# Editing a nanobody against ribosomal silencing factor RsfS

The target, RsfS from an unclassified Candidatus Bipolaricaulota bacterium: MHIIEDKKGTHPVILDMRDTTIPTSWFLIAEGEHPLHVRALAEELLEKLPLEPSHLEGLTEGRWVLLDYGGVVIHLFEREARSFYDLEGLWSDKVVPNPE

The starting nanobody (numbered sequentially, not by an antibody scheme): QVQLQESGGGLVQAGGSLRLSCTYSGQTFYIVLLGWFRQAPGKERETVATISVGRGITQYADAVKGRFTISRDNAKDTVYLEMNSLKPEDTAVYYCASRDILKGPGGFDNWGQGTQVTVSS

Predicted starting complex, target first:
Amino acid sequence: MHIIEDKKGTHPVILDMRDTTIPTSWFLIAEGEHPLHVRALAEELLEKLPLEPSHLEGLTEGRWVLLDYGGVVIHLFEREARSFYDLEGLWSDKVVPNPE
Amino acid sequence: QVQLQESGGGLVQAGGSLRLSCTYSGQTFYIVLLGWFRQAPGKERETVATISVGRGITQYADAVKGRFTISRDNAKDTVYLEMNSLKPEDTAVYYCASRDILKGPGGFDNWGQGTQVTVSS
Repeated sequence: MHIIEDKKGTHPVILDMRDTTIPTSWFLIAEGEHPLHVRALAEELLEKLPLEPSHLEGLTEGRWVLLDYGGVVIHLFEREARSFYDLEGLWSDKVVPNPE
Repeated sequence: QVQLQESGGGLVQAGGSLRLSCTYSGQTFYIVLLGWFRQAPGKERETVATISVGRGITQYADAVKGRFTISRDNAKDTVYLEMNSLKPEDTAVYYCASRDILKGPGGFDNWGQGTQVTVSS
């Protein structure tokens, strides 16, 4: 979370997935302005987090990067893609209130 | 897992219309994107249209834009492809597919068996 919060314009949101059939506790959703920004965010997470993700998709394109850390699944979207998939709207009842 | 079943294919005259249906079942909570694809003999499978589950945003291949409409009925767990002004080059097996949230952007994860659409001149 702190790595994402240190970057301007990422707009992080947390979804509480604990009462779902999806086998994780949390989604973390954030955005980059362009595919290169999204890839840079993803590469920083891969470098600085102590764990390897069990599943990683989309890094090359940078439109939607999925990093599965088990208890947390991180979704990094370019801005257009975040609006397109709208996970926060789809699961609006699971949005954790903004900590800031 | 998600199961997908297409219906509504058949033989139609050029200029005619046809409506395809695809019902989905199983772990449908995982679905974030639905789509229609087609494959003609000797050609690679191609995207026809997609619709996002969150906001219902549609995207179309250039070859079908203005003629085909994708839509869904959430109450019936069904996605449709309305095909108008059909041309012989639309002849193909049409597939319904879904993308799962945990599999990410790597493609579509679940596929139907396909339904044949044949457009005669």

All structures and binding outcomes here were computed, and none was measured.

## Phe29Ser/Arg99Gly

With Phe29Ser/Arg99Gly, predicted affinity fell relative to the starting design, which remained the incumbent, or best so far. In CDR1, Phe29 had lain against target Thr20, Ile22 and Trp91, whereas serine offered only a hydrogen bond to target Thr21. In CDR3, Gly99 gave up arginine's hydrogen bond to target Tyr85. A small hydroxyl was probably a poor exchange for a buried ring, though either edit could have contributed.

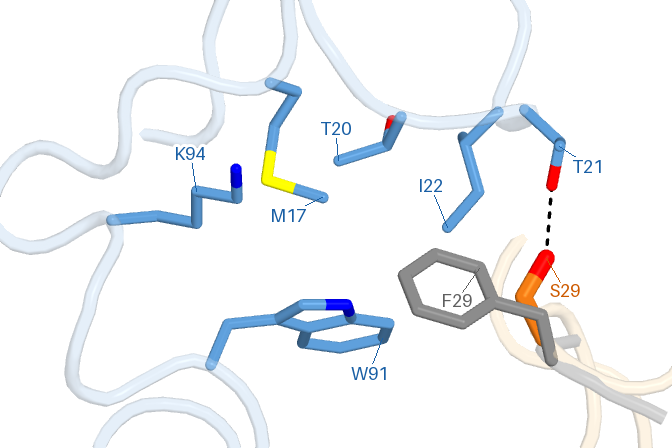
Phe29Ser, with the old side chain gray, the new one orange, and target residues including Thr20, Thr21, Ile22 and Trp91 blue. Here and below, any dashes link polar atoms that lie close in one sampled model; the description keeps to bonds found in a majority of the models.

## Val53Ser/Pro105Leu

Val53Ser/Pro105Leu made predicted binding far worse, and the variant could not be placed reliably. Val53 in CDR2 had touched target Leu90, and Pro105 in CDR3 had rested on target Glu57 and Trp64. Serine has less nonpolar surface than valine, and leucine lacks proline's backbone restraint, so both edits were plausible liabilities.

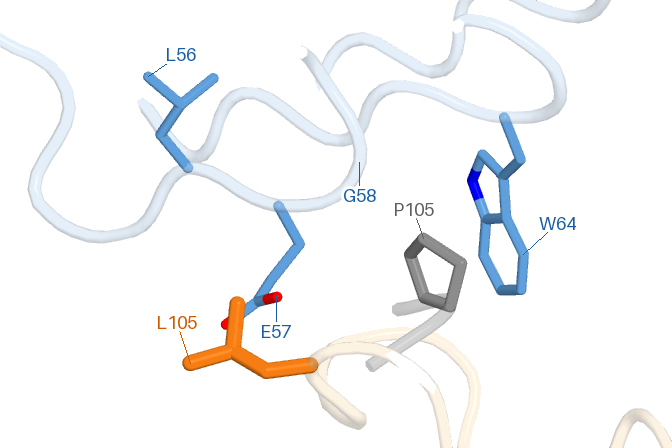
Pro105Leu laid onto the incumbent's pose, near target Glu57, Gly58 and Trp64.

## Tyr30Arg/Ser52Met/Gly54Thr/Leu102Tyr

Next came Tyr30Arg/Ser52Met/Gly54Thr/Leu102Tyr. Modelled binding was greatly diminished, with no dependable arrangement of the complex. Leu102 had nestled among target Ile22, Pro23, Phe27 and Val73, where tyrosine may have been too bulky. Methionine also removed the Ser52 hydrogen bond to the backbone of target Phe84. Four simultaneous edits left the cause open.

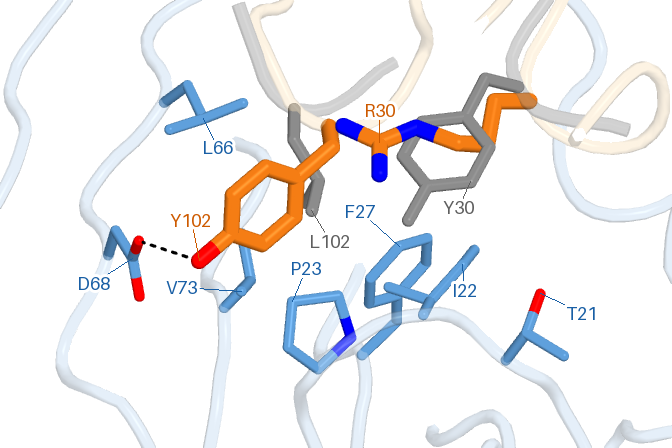
Leu102Tyr and Tyr30Arg near target Thr21, Ile22, Pro23, Phe27 and Val73.

## Ser52Arg/Asp100Leu

With Ser52Arg/Asp100Leu, predicted affinity dropped sharply, and no convincing complex emerged. Asp100 had only grazed target Trp64, while Ser52 had sat directly against target Phe84. A long, charged arginine may not have fitted there, although replacing Asp100 could also have disturbed CDR3.

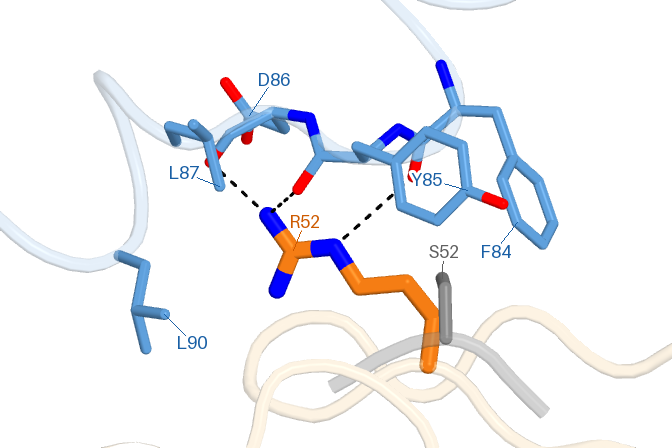
Ser52Arg beside target Phe84, Tyr85 and Asp86.

## Phe29Tyr/Tyr30Arg

Phe29Tyr/Tyr30Arg made the nanobody bind better in the prediction, and this variant became the incumbent. Tyr29 kept the ring contacts with target Thr20, Ile22 and Trp91 and added a hydrogen bond to that tryptophan. Arg30 still leaned on target Ile22 but lost the hydrogen bond to the target's Thr21 backbone. Adding a polar contact without sacrificing packing was a plausible benefit, though the edits were not separated.

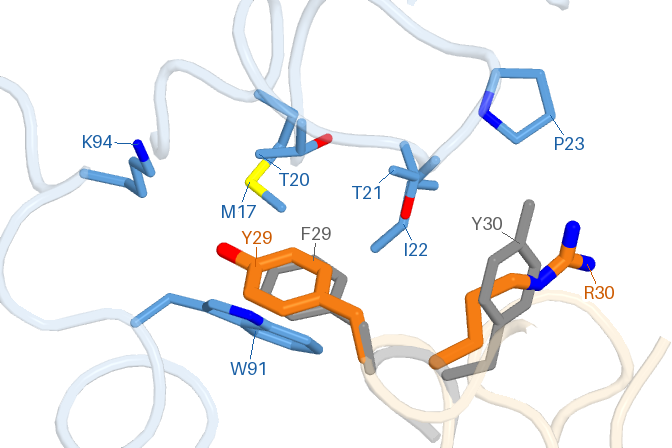
Phe29Tyr and Tyr30Arg against target Thr20, Thr21, Ile22 and Trp91.

## Arg30Tyr/Gly106Arg

Arg30Tyr/Gly106Arg was examined next, and it diminished predicted binding. The restored Tyr30 touched target Pro23 as well as Ile22, and Arg106 pressed against target Glu57, which glycine had hardly reached. No salt bridge appeared despite the opposite charges. These added contacts did not explain the decline.

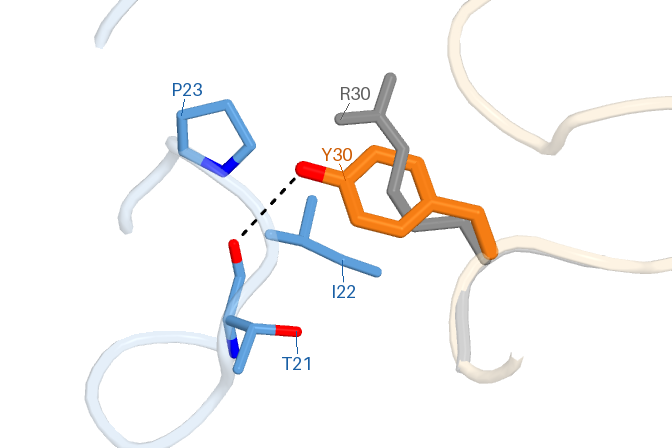
Arg30Tyr near target Thr21, Ile22 and Pro23.

## Leu33Asp/Pro105Ile

With Leu33Asp/Pro105Ile, computed affinity fell steeply. Leu33 in CDR1 had packed against target Phe84, but aspartate only brushed target Tyr85. Ile105 kept target Glu57 and Trp64 while trading target Gly58 for Leu66. Placing a carboxylate beside aromatic rings was likely costly, and losing proline's rigidity may have added to that.

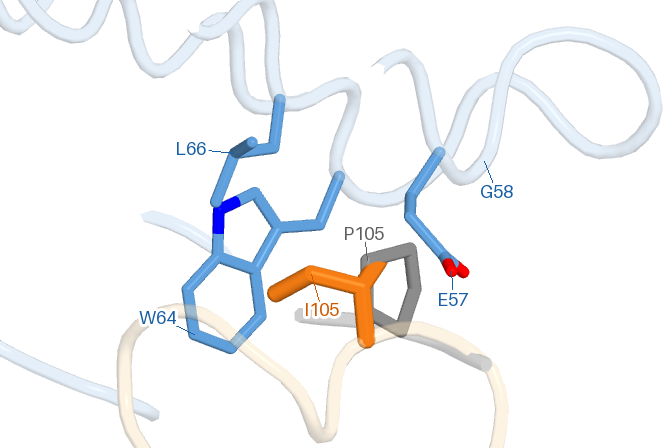
Pro105Ile among target Glu57, Gly58, Trp64 and Leu66.

## Ile101Leu/Gly106Val

Ile101Leu/Gly106Val made modelled binding much worse. Leu101 retained target Phe27, Leu87 and Trp91 but left target Trp64 and His75, while Val106 met target Glu57. The binder's Lys103 gained a backbone hydrogen bond to target His55, yet Tyr29 lost its hold on target Thr20 and Trp91. Leucine branches farther from the backbone than isoleucine, and either that shape or the new valine may have shifted how the binder sat.

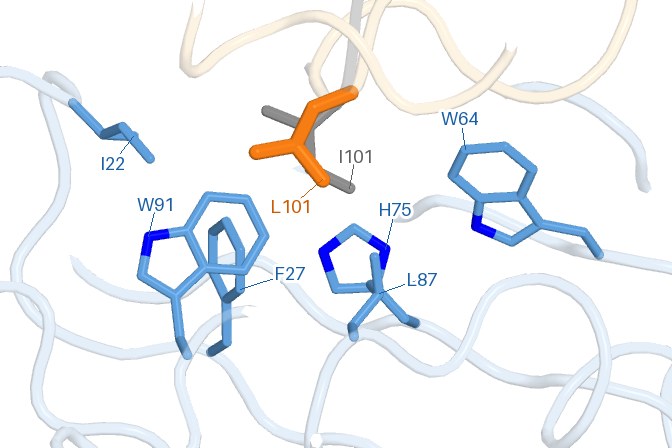
Ile101Leu among target Phe27, Trp64, His75, Leu87 and Trp91.

## Tyr29Phe/Gly54Ala

The next variant was Tyr29Phe/Gly54Ala. Predicted binding was essentially unaffected, so the incumbent stayed. Phe29 preserved the ring packing but could not hydrogen bond to target Trp91. In CDR2, the Ala54 methyl settled against target Asp86 and Leu90, while the binder's Val53 slipped off that leucine. A loss and a gain may have cancelled, or neither edit mattered much.

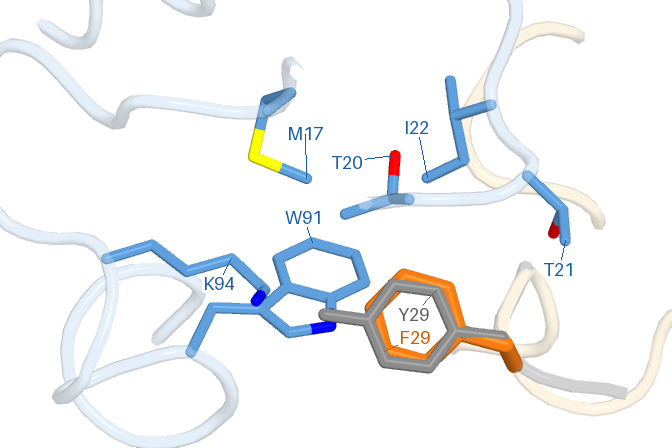
Tyr29Phe beside target Thr20, Ile22 and Trp91.

## Tyr29Phe/Pro105Ala

With Tyr29Phe/Pro105Ala, predicted affinity fell. Phe29 again lacked the hydrogen bond, although it now reached target Lys94. Ala105 only skimmed target Glu57 and Trp64, where proline had made firm contact. Since Tyr29Phe had been tolerated alongside Gly54Ala, the missing proline ring was a reasonable suspect.

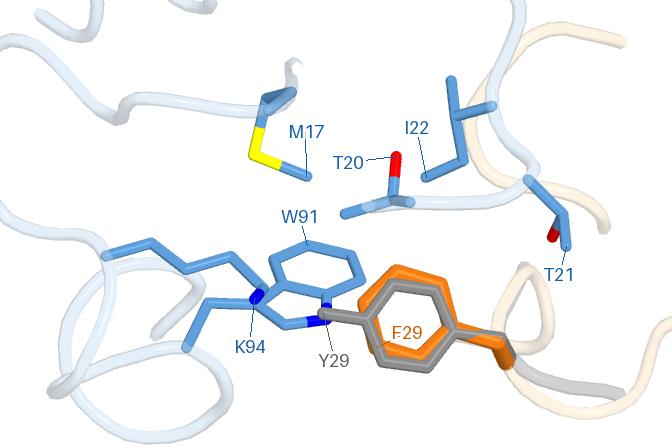
Tyr29Phe near target Thr20, Ile22, Trp91 and Lys94.

## Gly54Ala/Ile101Val

Gly54Ala/Ile101Val made the nanobody a better predicted binder, and both edits were carried forward. Ala54 again met target Asp86 and Leu90. Val101 held target Phe27, Leu87 and Trp91 and let go of target Trp64 and His75, just as leucine had, so those lost contacts alone could not explain the earlier decline. This time Tyr29 stayed in place. Valine keeps isoleucine's branch next to the backbone with less bulk, which may have suited the pocket, but alanine's share of the gain was unknown.

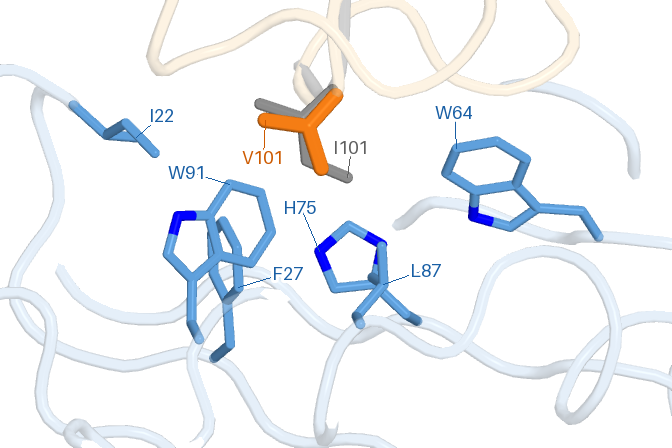
Ile101Val among target Phe27, Trp64, His75, Leu87 and Trp91.

## Tyr29Ser/Ile57Lys/Leu102Gly/Lys103Tyr

Then came Tyr29Ser/Ile57Lys/Leu102Gly/Lys103Tyr, which greatly diminished computed binding. Ser29 scarcely reached target Trp91, and Gly102 vacated the patch formed by target Ile22, Pro23, Phe27 and Val73. Lys57 still touched target Phe84, and Tyr103 stayed peripheral. A new salt bridge from the binder's Arg55 to target Asp86 apparently could not offset the loss of two hydrophobic anchors.

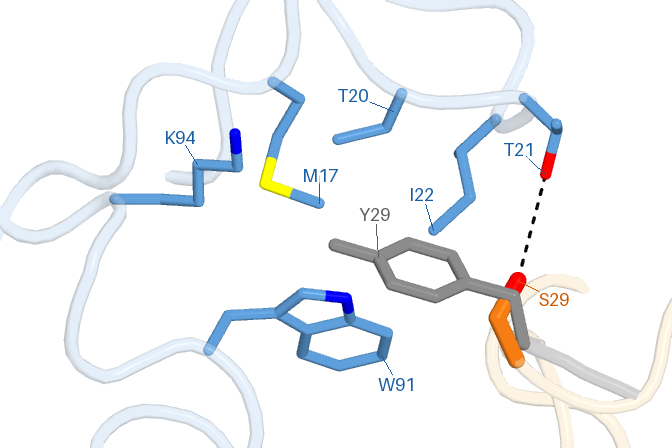
Tyr29Ser near target Thr21, Ile22 and Trp91.

## Ser52Arg/Arg55Glu/Leu102His/Gly106Ser

With Ser52Arg/Arg55Glu/Leu102His/Gly106Ser, predicted affinity fell far below the incumbent's, and the binding mode was uncertain. Arg55 had hydrogen bonded to the side chain and backbone of target Ser83 and lain against target Asp86, which glutamate would be expected to repel. Crowding at position 52 and a polar histidine in the leucine's hydrophobic site were other possible causes.

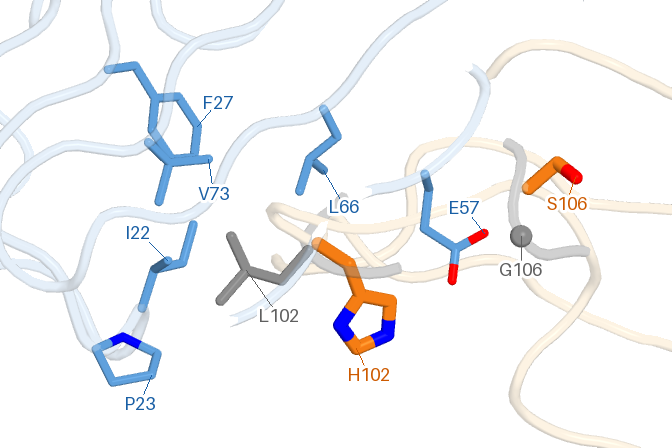
Leu102His and Gly106Ser laid onto the incumbent's pose, near target Ile22, Phe27, Glu57 and Val73.

## Tyr29Lys/Val32Leu/Gly104Ile/Pro105Ala

Tyr29Lys/Val32Leu/Gly104Ile/Pro105Ala made predicted binding far worse and gave no trustworthy placement. The variant removed the rings at positions 29 and 105 and enlarged Val32, which had fitted against target Trp64 and Tyr85. It also put a branched side chain at Gly104, possibly straining CDR3. No single edit could be blamed.

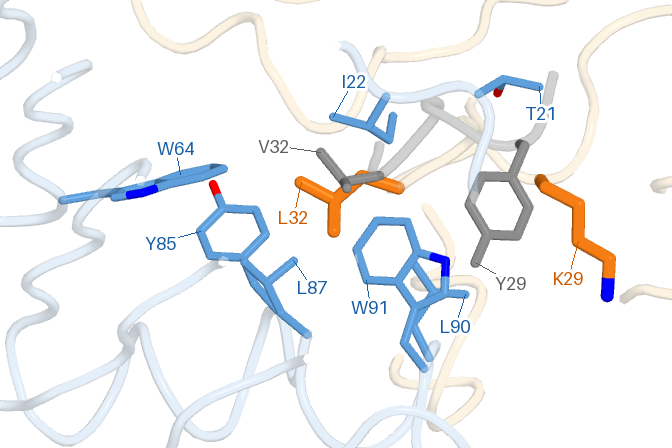
Tyr29Lys and Val32Leu near target Ile22, Trp64, Tyr85 and Trp91.

## Leu33Ala/Val101Phe

Leu33Ala/Val101Phe was tested next, and modelled binding was sharply diminished. Ala33 lost leucine's packing against target Phe84 and Tyr85. Phe101 reached farther than valine, adding target Ile22 and Trp64, and the binder's Ser52 and Arg99 also gained contacts. However, Tyr29 lost target Thr20 and its hydrogen bond to target Trp91, and Arg30 left target Ile22. The larger ring may have displaced CDR1 while alanine left a gap.

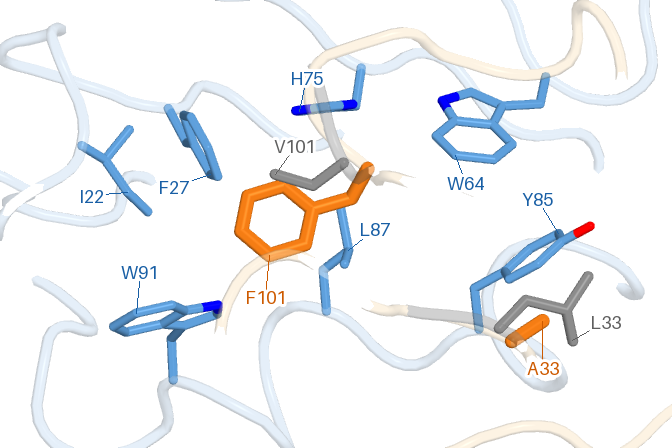
Val101Phe and Leu33Ala among target Ile22, Phe27, Trp64, Tyr85 and Trp91.

## Tyr29Asn/Val32Arg/Ala54Gly/Val101Ile

With Tyr29Asn/Val32Arg/Ala54Gly/Val101Ile, predicted affinity dropped heavily, and no reliable complex formed. Gly54 and Ile101 had both belonged to earlier incumbents, which pointed toward the other two edits. Asparagine could not supply tyrosine's broad ring, and Arg32 brought bulk and charge to a compact site beside target Trp64 and Tyr85.

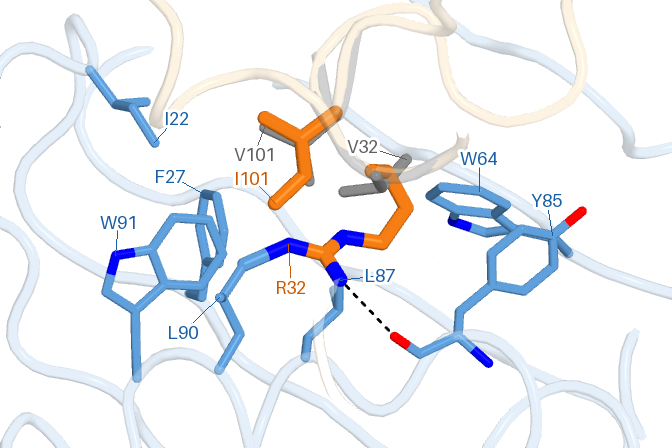
Val101Ile and Val32Arg near target Phe27, Trp64, Tyr85 and Trp91.

## Gly56Asn/Thr58Pro/Arg99Ser/Gly106Ser

Gly56Asn/Thr58Pro/Arg99Ser/Gly106Ser improved predicted binding, and this variant became the incumbent. Ser106 formed a hydrogen bond to target Glu57, a carboxylate well suited to a small hydroxyl donor. Ser99 gave up the hydrogen bond to target Tyr85, which was evidently dispensable here. Positions 56 and 58 made no lasting target contact before or after, so any effect was presumably on the shape of CDR2. The gain belonged to the four edits together.

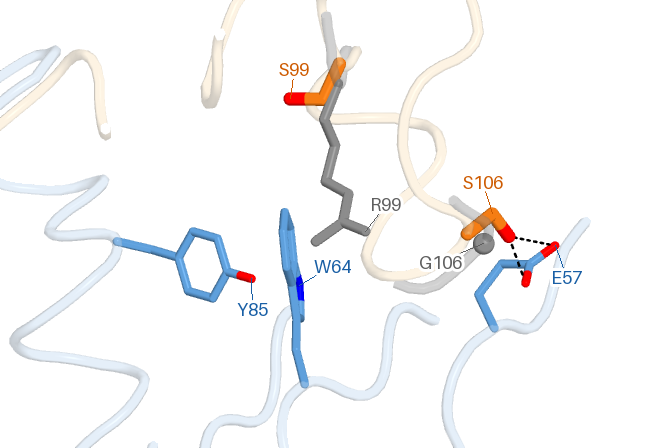
Arg99Ser and Gly106Ser near target Glu57, Trp64 and Tyr85.

## Ala54Lys/Pro105Arg

The following variant, Ala54Lys/Pro105Arg, greatly diminished predicted binding and had no well-defined position on the target. Ala54 had touched target Asp86 and Leu90, and Pro105 had touched target Glu57, Gly58 and Trp64. Nearby acids might seem to invite positive charges, but these sites probably favored compact side chains over long, flexible ones.

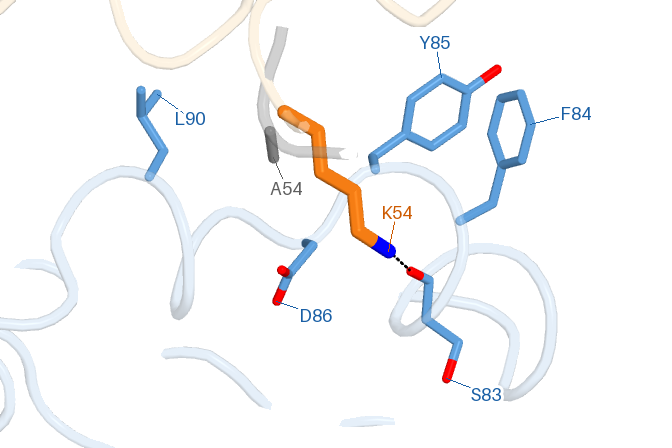
Ala54Lys near target Asp86 and Leu90.

## Ser52Asp/Lys103Arg/Gly104Ile/Pro105Val

With Ser52Asp/Lys103Arg/Gly104Ile/Pro105Val, computed affinity fell steeply, and the nanobody moved to a different pose. Asp52 left target Phe84 for Gly70, and Arg103 met target Ile3. Ile104 lay against target Leu49 and Ile74, and Val105 against target Ile3, Ile4 and Leu45. These contacts probably reflected a poorer alternative after the original fit was disrupted.

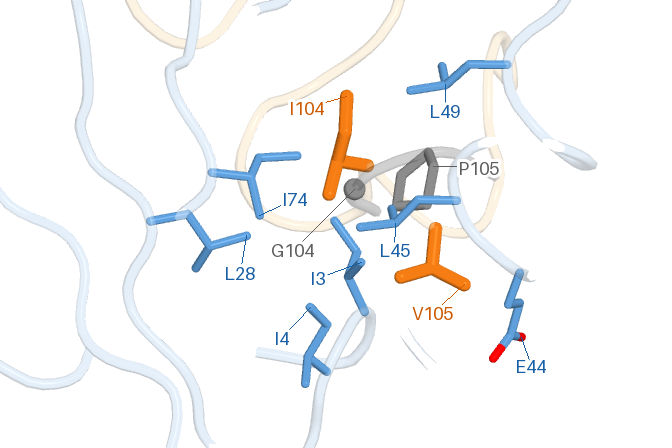
Pro105Val and Gly104Ile near target Ile3, Ile4, Leu45, Leu49 and Ile74, with the old binder laid onto the new pose.

## The resulting design

The best design overall carried Phe29Tyr/Tyr30Arg/Gly54Ala/Gly56Asn/Thr58Pro/Arg99Ser/Ile101Val/Gly106Ser. It was predicted to bind far better than the start, with a confidently modelled interface.

Its sequence: QVQLQESGGGLVQAGGSLRLSCTYSGQTYRIVLLGWFRQAPGKERETVATISVARNIPQYADAVKGRFTISRDNAKDTVYLEMNSLKPEDTAVYYCASSDVLKGPSGFDNWGQGTQVTVSS

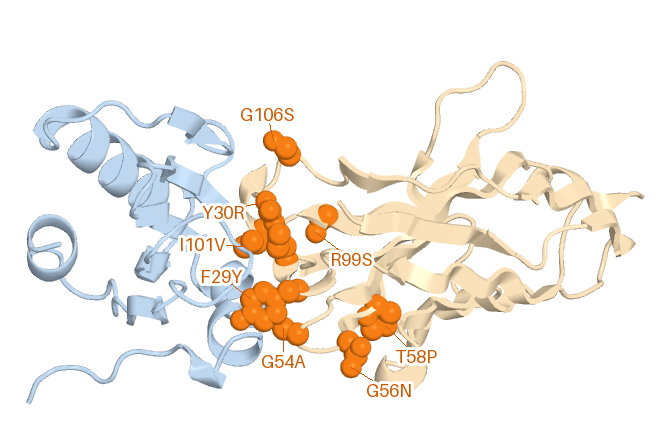
The whole final complex, with the target pale blue, the binder pale orange and side chains that differ from the start as orange spheres.

## What RsfS wants from a binder

The predictions favored well-fitted hydrophobic anchors, with the caveat that every variant combined several edits. Binder position 29 did best with an aromatic ring against target Thr20, Ile22 and Trp91, with tyrosine adding a hydrogen bond, and Arg30 beside it. In CDR3, the preference was for valine or isoleucine at 101 against target Phe27, Leu87 and Trp91, leucine at 102 against target Ile22, Pro23, Phe27 and Val73, and proline at 105 against target Trp64.

Around target Phe84 and Tyr85, the favored binder residues were nonpolar Val32, Leu33 and Ile57, a small Ser52, and Gln59. The best design also had compact Ala54 against target Asp86 and Leu90, with hydrogen bonds from Arg55 to target Ser83 and from Ser106 to target Glu57.

The predictions argued against nonaromatic residues at binder position 29, bulk or charge at 32, 52 and 54, leucine or phenylalanine at 101, and replacing Leu33, Leu102 or Pro105. Extra contacts, even a salt bridge, did not rescue variants that disturbed these anchors.